A protein surface that mixes aromatic and aliphatic side chains with charged ones poses a problem of balance: a binder has to cover nonpolar area without stripping water from charges it cannot pair. The largely helical site considered here, on a protein tyrosine phosphatase from Bacteroidota, was such a surface. All structures and binding effects below were predicted by computation, and none is an experimental finding.

Target sequence: MKKILVLCTGNACRSQMAEAYLRFFTQGKAEVYSAGINPHAVHPLAISVMREDNIDISNAYSKSVAEFSGENFDYLITVCAHAEEKKPADISAELFYHYDIPDPEEAVEMKVEEPFSVFSNTRELIKREMLRFIGKHVELTITSEASEM

Starting minibinder, 68 residues: QDEEEEKEIKEYAAQGAKLVRLMFKNLLKQKEPPTEEDIEEAVKKGVELFALYIEVFFERLMERRKKQ

Predicted structure:
């Protein structure tokens, strides 16, 4: 079974959304985890926008990437530049992917836009990029020839 | 090679449809009875999901053909 780790800085929004979409798309065909370089609480708006897309992450909690020290993954995905820069050397993966997704908390601080809309746009970017990742690795979603008709 | 692409197209389409079905089943499990508004939104999101999945497939196909 393939193992996927998604990293961001806080594990409060982007990596939580990514983990949830990957779990939904893979439907148990992969083990999906997320973590943060400097974890802090899951953002309430991340929970709200995911619920709008019928995915409940209300029980998710942020965790440090240190909890995965010495572990091996098939895929390591970073969703922000800071996580890509600071990813630990003692976590190994077969393949590495980076998707530079804007920080919704920063975007809210810098713009007059409604916070829910900012988080909703981030959700849509994450959903699209995780589906692109899945499209590159169709074995993660295909039940195979064994689930034929 | 065309036969391989045809098989890949069929497989991709089936997977996209499966993801949409799973999304719809998830709605039904998470709502008491879903409202008409819930159903309309789910249909819209299902169409968007399928379209995005097919778009990703065509991007891969076009990239592969350019490299041949």
């Amino acid at each position: 079974m393939k193992k996927i780790l998604v990293l961001c800085t806080g594990n409060a929004c982007r990596s939580q959304m990514a983990e949830a979409y990957l779990r939904f798309f893979t439907q148990g065909k992969a083990e999906v985890y997320s973590a943060g370089i400097n974890p802090h609480a899951v953002h309430p708006l991340a929970i709200s926008v995911m619920r709008e897309d019928n995915i409940d992450i209300s029980n998710a909690y942020s965790k440090s990437v240190a909890e995965f020290s010495g572990e091996n993954f098939d895929y390591l995905i970073t969703v922000c530049a800071h996580a890509e820069e600071k990813k630990p050397a003692d976590i190994s993966a077969e393949l590495f992917y980076h998707y530079d997704i804007p920080d919704p908390e920063e975007a809210v601080e810098m713009k007059v836009e409604e916070p829910f809309s900012v988080f909703s746009n981030t959700r849509e970017l994450i959903k699209r990029e995780m589906l692109r990742f899945i499209g590159k690795h169709v074995e993660l979603t295909i039940t195979s020839e064994a689930s034929e008709m | 090679q065309d036969e391989e692409e045809e098989k890949e197209i069929k497989e991709y389409a089936a997977q996209g449809a499966k993801l949409v079905r799973l999304m719809f089943k998830n709605l039904l499990k998470q709502k008491e009875p879903p409202t008409e508004e819930d159903i309309e939104e789910a249909v819209k999101k299902g169409v968007e999901l399928f379209a995005l999945y097919i778009e990703v497939f065509f991007e891969r196909l076009m990239e592969r053909r350019k490299k041949q």

The binder met the site with two helices. On helix 1, Y12 lay against target V138, Q15 against target T141 and I142, L19 against target F25, and L22 against target F24 and Q27, while N26 and Q30 hydrogen-bonded to the backbone of target N54. On helix 2, L52 and Y53 covered target L131, and E55 and E59 formed salt bridges with target R128 and R132. Each mutant carried swaps in the binder and was built from, and compared with, the best design so far.

Predicted affinity for the Q15→L and L19→S mutant went down. Binder Q15 had hydrogen-bonded to the backbone of target T141, which a leucine side chain cannot do, and serine offered little to replace L19 against target F25. The mutant could not be placed reliably on the target, so either loss may have mattered. The starting design was retained.

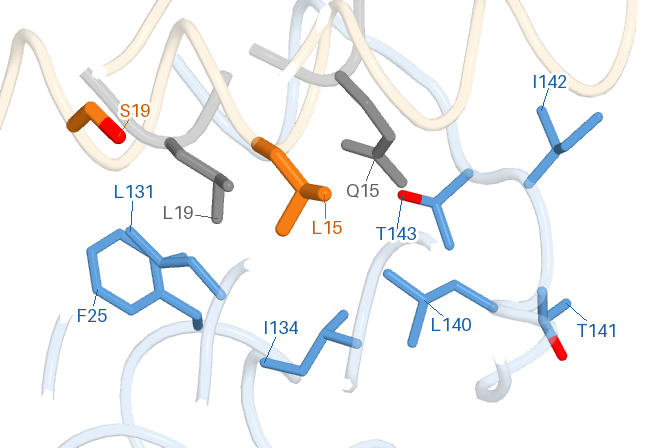
Q15→L and L19→S near target F25, T141 and I142, with old side chains in gray, new ones in orange and target residues in blue. Only one of the repeated predictions is pictured each time, with dashes for its possible hydrogen bonds; only those that persist from model to model count as bonds in the text.

For M23→L with L27→F, the predicted outcome was a large gain of affinity. On helix 1, M23 had only grazed target F24, whereas L23 packed against the ring. Binder F27, like the leucine before it, made only glancing contact around target N54. The binder shifted, and N26 gained contact with target F24 and a hydrogen bond to the backbone of target D53, although E55 lost its salt bridge. The contacts pointed toward L23, but the swaps were not separated. Both were carried forward.

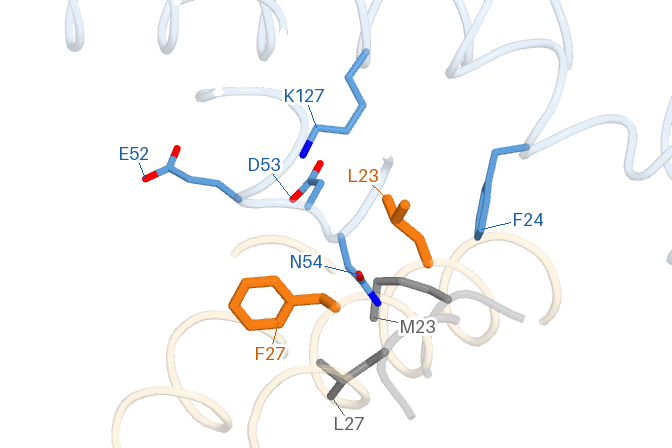
M23→L and L27→F beside target F24, E52, D53 and N54.

As a result of Q15→L and R64→K, much of the predicted affinity was lost. Binder Q15 had only brushed the target in the new pose, while L15 nestled against target I134, V138, T141 and I142. Position 64 made no lasting contact either way. Elsewhere, L23 left target F24 and K45 lost a salt bridge to target E124, which may have outweighed the added packing.

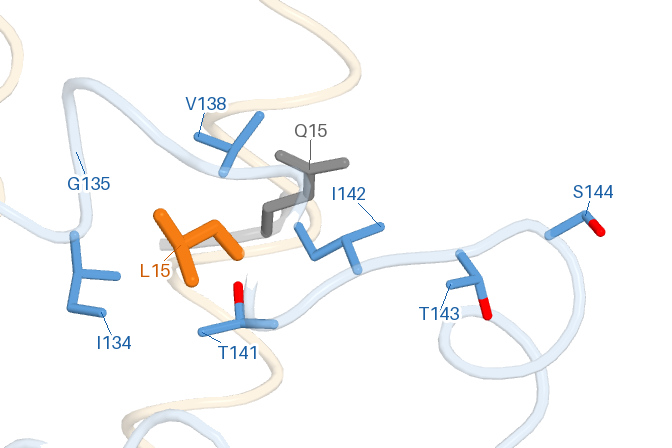
Q15→L among target I134, V138, T141 and I142.

The L22→R and V56→Y mutant was flagged as probably far looser, by prediction, than the best design so far. Binder L22 had rested on target F24, and V56, on helix 2, had fitted against target R132, G135 and K136. No dependable pose emerged, so a charge beside the ring and crowding by the tyrosine remained only possible explanations.

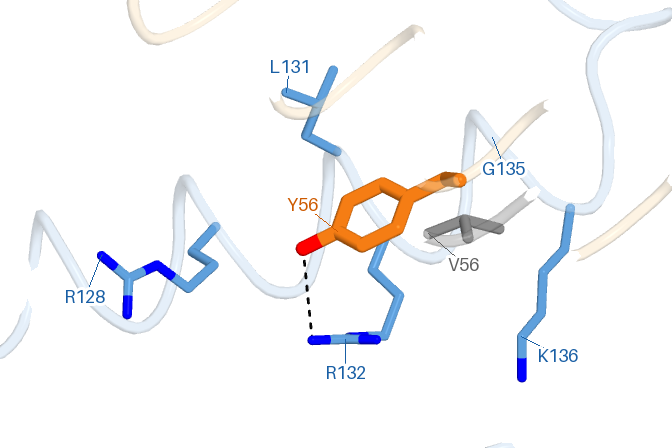
V56→Y facing target R132, G135 and K136.

The call for L52→D was that predicted binding went up. On helix 2, L52 had lain against target R128 and R132. Aspartate kept the contact with target R128 and added a hydrogen bond from its own backbone to target R132, while binder Y53 lost contact with target I134. A carboxylate plausibly suited two positively charged neighbours better than a hydrocarbon did. D52 joined L23 and F27 in the best design so far.

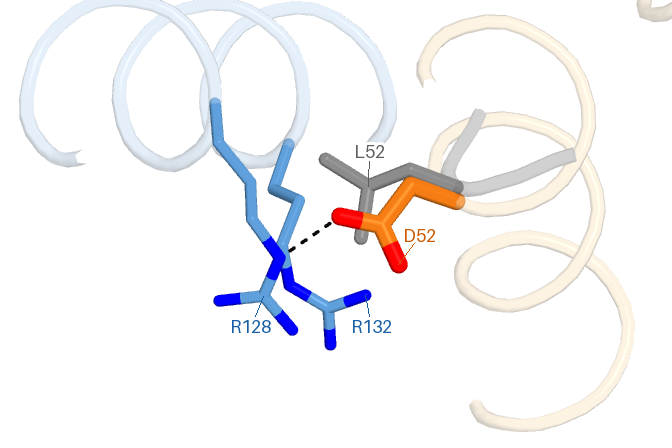
L52→D next to target R128 and R132.

With Q30→M made, recognition of the target was predicted to deteriorate. Binder Q30 had touched target N54 and hydrogen-bonded to the backbone of target E52. Methionine preserved the first contact but had no amide for the second, a likely cost in this background. The swap was set aside.

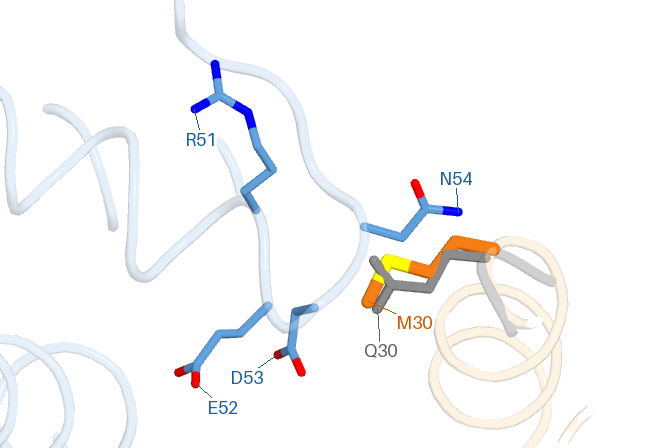
Q30→M alongside target R51, E52, D53 and N54.

Predicted affinity for the A42→Q mutant fell sharply. Neither side chain at this helix 2 position touched the target consistently. Binder Q30 lost its hold on target E52 and N54, and D52 lost its backbone hydrogen bond to target R132, but the contacts did not reveal how the swap brought this about.

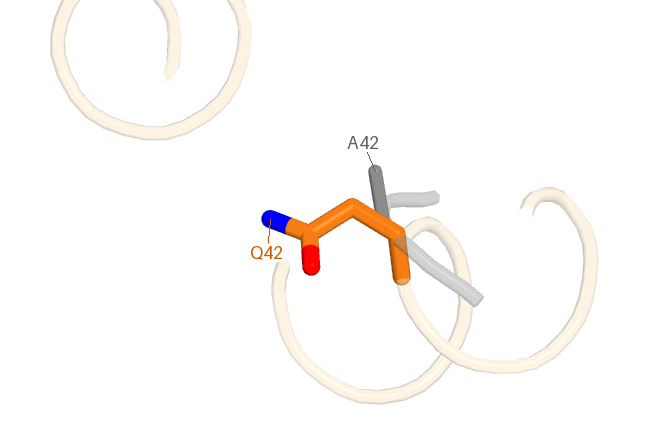
A42→Q, with no target residue near enough to be drawn.

For L23→F, the predicted outcome was a large loss of affinity. Binder L23 had sat against both target F24 and F25, whereas phenylalanine touched target F24 and D53. The binder moved, separating Y12 from target V138 and L19 from target T141, and bringing K18 near the like charge of target K29. Hydrophobicity alone was apparently insufficient, and the larger, flat ring may not have fitted where leucine did.

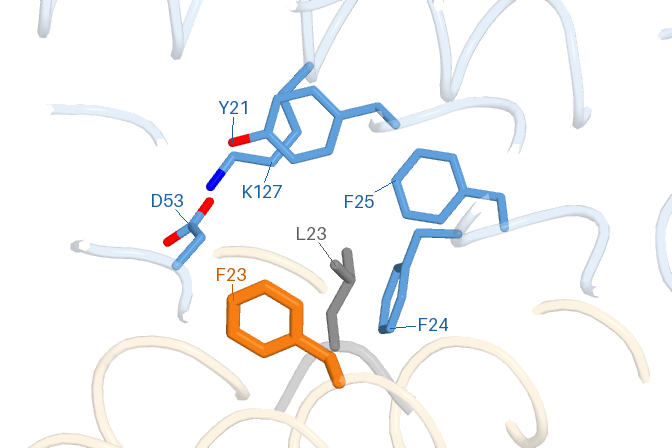
L23→F near target Y21, F24, F25 and D53.

With Y12→F and K45→H, modelled affinity toward the target was reduced. Without its hydroxyl, binder residue 12 stayed on target G135 but no longer reached target V138. Binder K45 had formed a salt bridge with target E124, albeit close to the positive target R123, and histidine made hydrogen bonds to target E124 and K127 instead. Either the thinner packing or the missing charge pair could have been responsible.

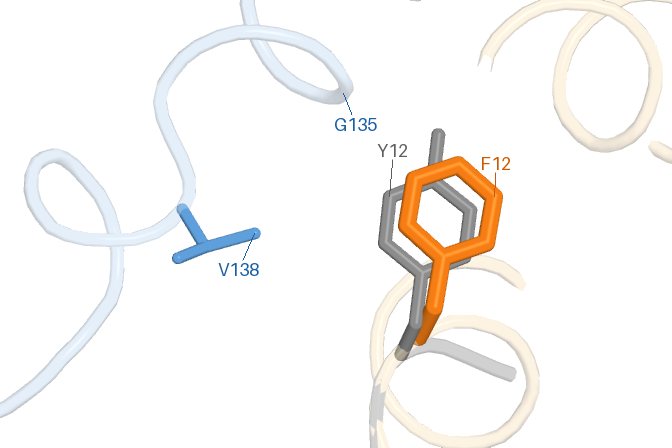
Y12→F beside target G135 and V138.

The prediction flagged L23→R as probably much looser than the best design so far. Arginine gave up leucine's packing on target F24 and F25 for a salt bridge with target D53 and a hydrogen bond to target N54, ending up near the like charge of target K127. As the pose changed, Y12 lost its packing and Q15 its hydrogen bond to target T141. The new polar bonds seemed a poor exchange for the aromatic contacts.

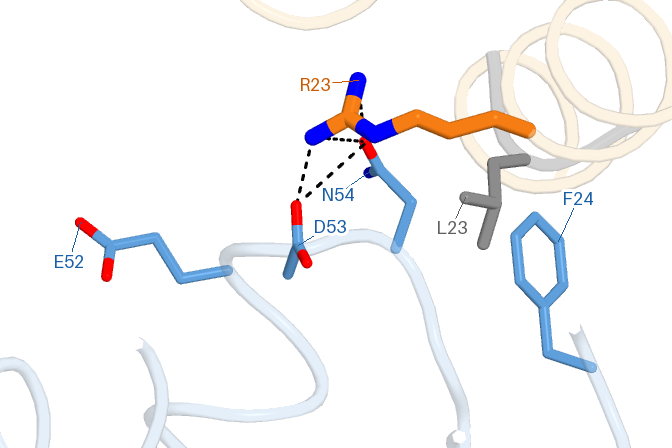
L23→R near target F24, D53 and N54, with the old binder laid onto the new pose.

The call for L19→S was that computed binding dropped steeply. Binder L19 had spanned target F25, L131 and T141, while serine merely skimmed target F24, F25 and Q27. The binder resettled, and helix 2 lost contacts with target E124, K127 and R128. Tested alone, this swap suggested that nonpolar bulk at position 19 helped to seat both helices.

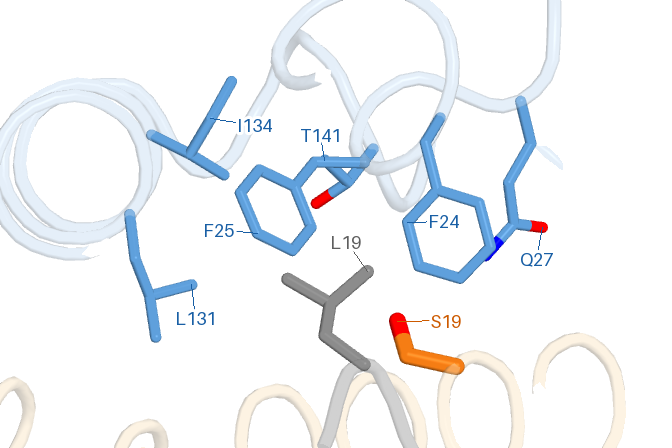
L19→S among target F24, F25, L131 and T141.

Once Y53→L was made, predicted recognition of the target deteriorated greatly. Binder Y53 had covered target L131 and G135, and leucine reached only the former. Nearby, L49 parted from target K127 and D52 lost its backbone hydrogen bond to target R132. Glycine leaves a flat spot on a helix, which a broad ring probably covered better than the shorter leucine could.

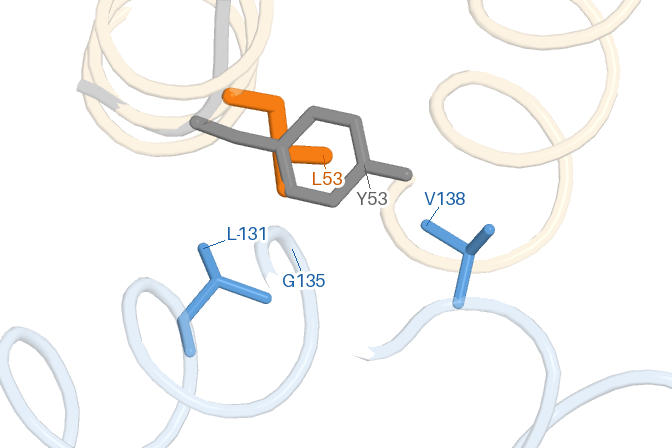
Y53→L facing target L131, G135 and V138.

Predicted affinity for the L22→Q and Q30→M mutant went far down. Binder Q22 still touched target F24 and added target Q27, while M30 traded its predecessor's hydrogen bond for packing across target R51, N54, I55 and D56. These wider contacts came in a displaced pose, where Y12 had left target G135 and both Q15 and L19 had lost interactions with target T141. Gains at one end of helix 1 apparently did not cover losses at the other.

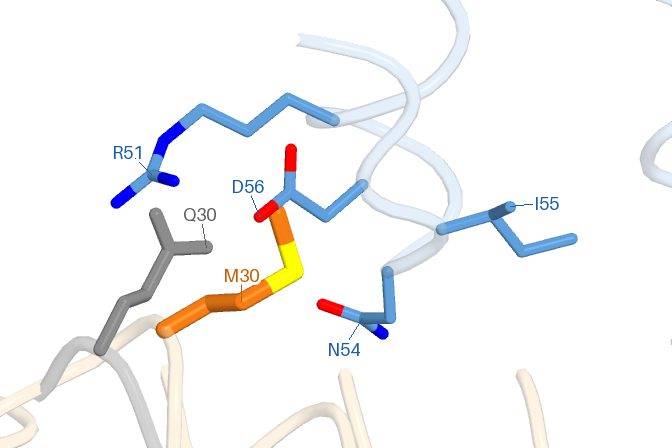
Q30→M near target R51, N54, I55 and D56, with the old binder superimposed on the new pose.

For L23→D with D52→L, the computed outcome was a heavy loss of affinity. Binder D23 left the two target phenylalanines and hydrogen-bonded to target N54, with its charge close to that of target D53. The restored L52 lay against target R128 and L131 without the backbone hydrogen bond to target R132, and the pose moved. Both swaps removed interactions that had accompanied earlier gains, so both may have contributed.

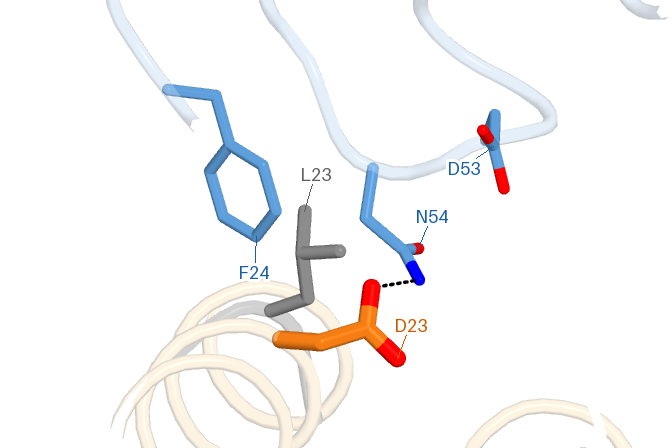
L23→D near target F24, D53 and N54, with the old binder overlaid on the new pose.

As a result of L23→Q, a great deal of predicted affinity was lost. Glutamine hydrogen-bonded to target K127 in place of leucine's packing on target F24 and F25, and binder Q30 lost its contacts with target E52 and N54. Because glutamine is neutral, charge repulsion could not explain every loss at position 23. Leaving the pair of rings incompletely covered was a likelier common cause.

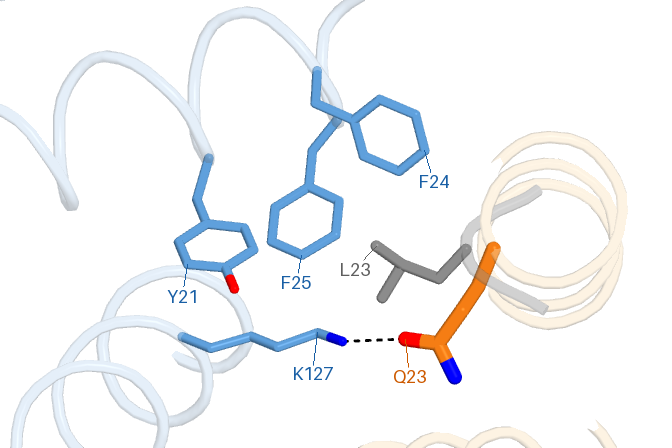
L23→Q among target Y21, F24, F25 and K127.

The D52→I and E59→W mutant was flagged as likely to bind far more loosely, as modelled, than the best design so far. Binder I52 spread over target R128, L131 and R132 but lacked the backbone hydrogen bond, and W59 leaned on target K136 where E59 had paired with target R132. The binder shifted, and Y12 lost its packing. Removing two carboxylates from opposite a basic stretch plausibly cost more than the added nonpolar contact returned.

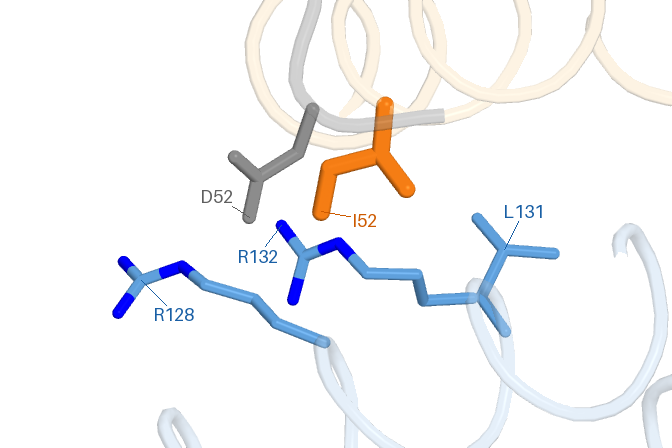
D52→I against target R128, L131 and R132.

The call for L22→Y with L23→I was that predicted binding went far down. Both leucines had lain on target F24, and L23 on target F25 as well. The mutant gave no trustworthy pose from which to read new contacts. Tyrosine's bulk or isoleucine's branching next to the backbone may have spoiled the fit.

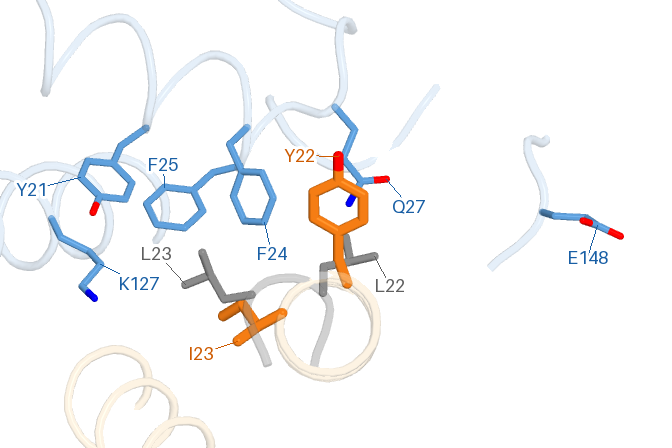
L22→Y and L23→I near target Y21, F24, F25 and Q27.

With K18→H and Q30→M made together, recognition of the target was predicted to improve. Binder K18 had only brushed target T143 and E148, and H18 made no persistent contact. M30 again kept target N54 and gave up the hydrogen bond to target E52. Along helix 1, Y12 exchanged target V138 for K136, L19 exchanged target T141 for I134, and Q15 gained target G135. Binder K45 also no longer sat near target R123. Since Q30→M alone had fared worse on the same design, K18→H appeared to make the difference, at least alongside M30, though its own contacts did not explain how. Both swaps were kept.

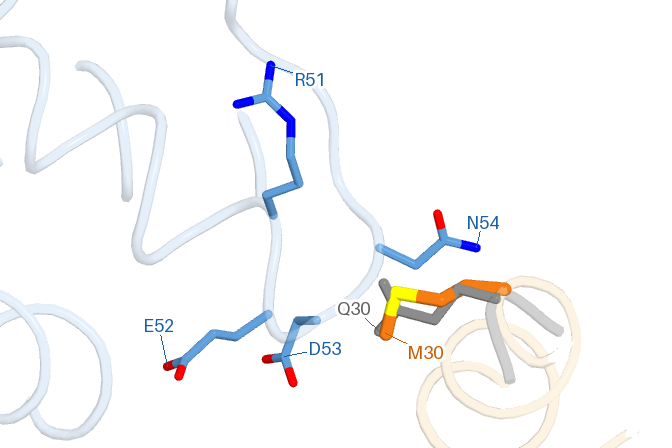
Q30→M beside target R51, E52, D53 and N54.

That mutant was the best design overall, carrying K18→H, M23→L, L27→F, Q30→M and L52→D. It was predicted to bind far better than the starting design, and its interface was modelled with confidence.

Final sequence: QDEEEEKEIKEYAAQGAHLVRLLFKNFLKMKEPPTEEDIEEAVKKGVELFADYIEVFFERLMERRKKQ

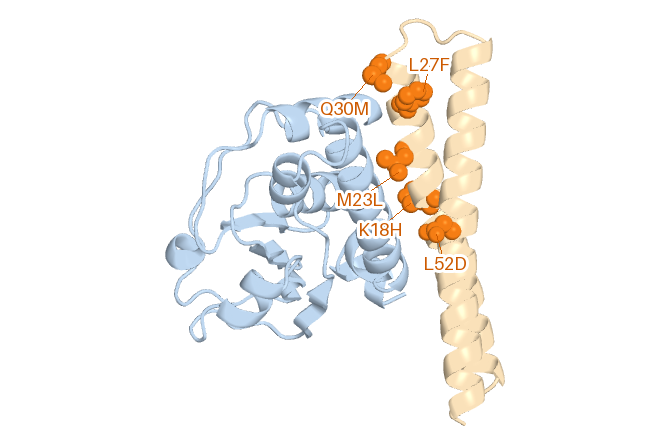
The whole final complex, with the target in pale blue, the binder in pale orange and the side chains that differ from the start as orange spheres.

Against this target, the predictions favored a cluster of leucines on helix 1. In the final complex, L23 fitted against target Y21, F24, F25 and K127, L19 joined target F25 to L131 and I134, and L22 lay on target F24 and Q27. Single swaps supported leucine at positions 19 and 23, whereas position 22 was changed only in pairs. Binder Y12 rested on target G135 and K136, and amide side chains flanked the cluster, with Q15 hydrogen-bonded to target T141 and N26 to the backbone of target D53 and N54. On helix 2, the predictions favored a broad ring at position 53, over target L131 and G135, and an acid at position 52, where aspartate ended up forming salt bridges with target R128 and R132. Binder L49 and V56 added nonpolar packing on either side. Binder H18, F27 and M30 were supported only in the combinations that introduced them.

The changes to avoid, as computed, were a charged, polar or aromatic residue at position 23, a small polar one at 19, a shorter aliphatic one at 53, glutamine at 42, and hydrophobic replacements for the acids facing the target's arginines. Extra local contacts often accompanied weaker predicted binding when others were lost elsewhere, so the favored side chains were those that matched their own patch while leaving both helices seated.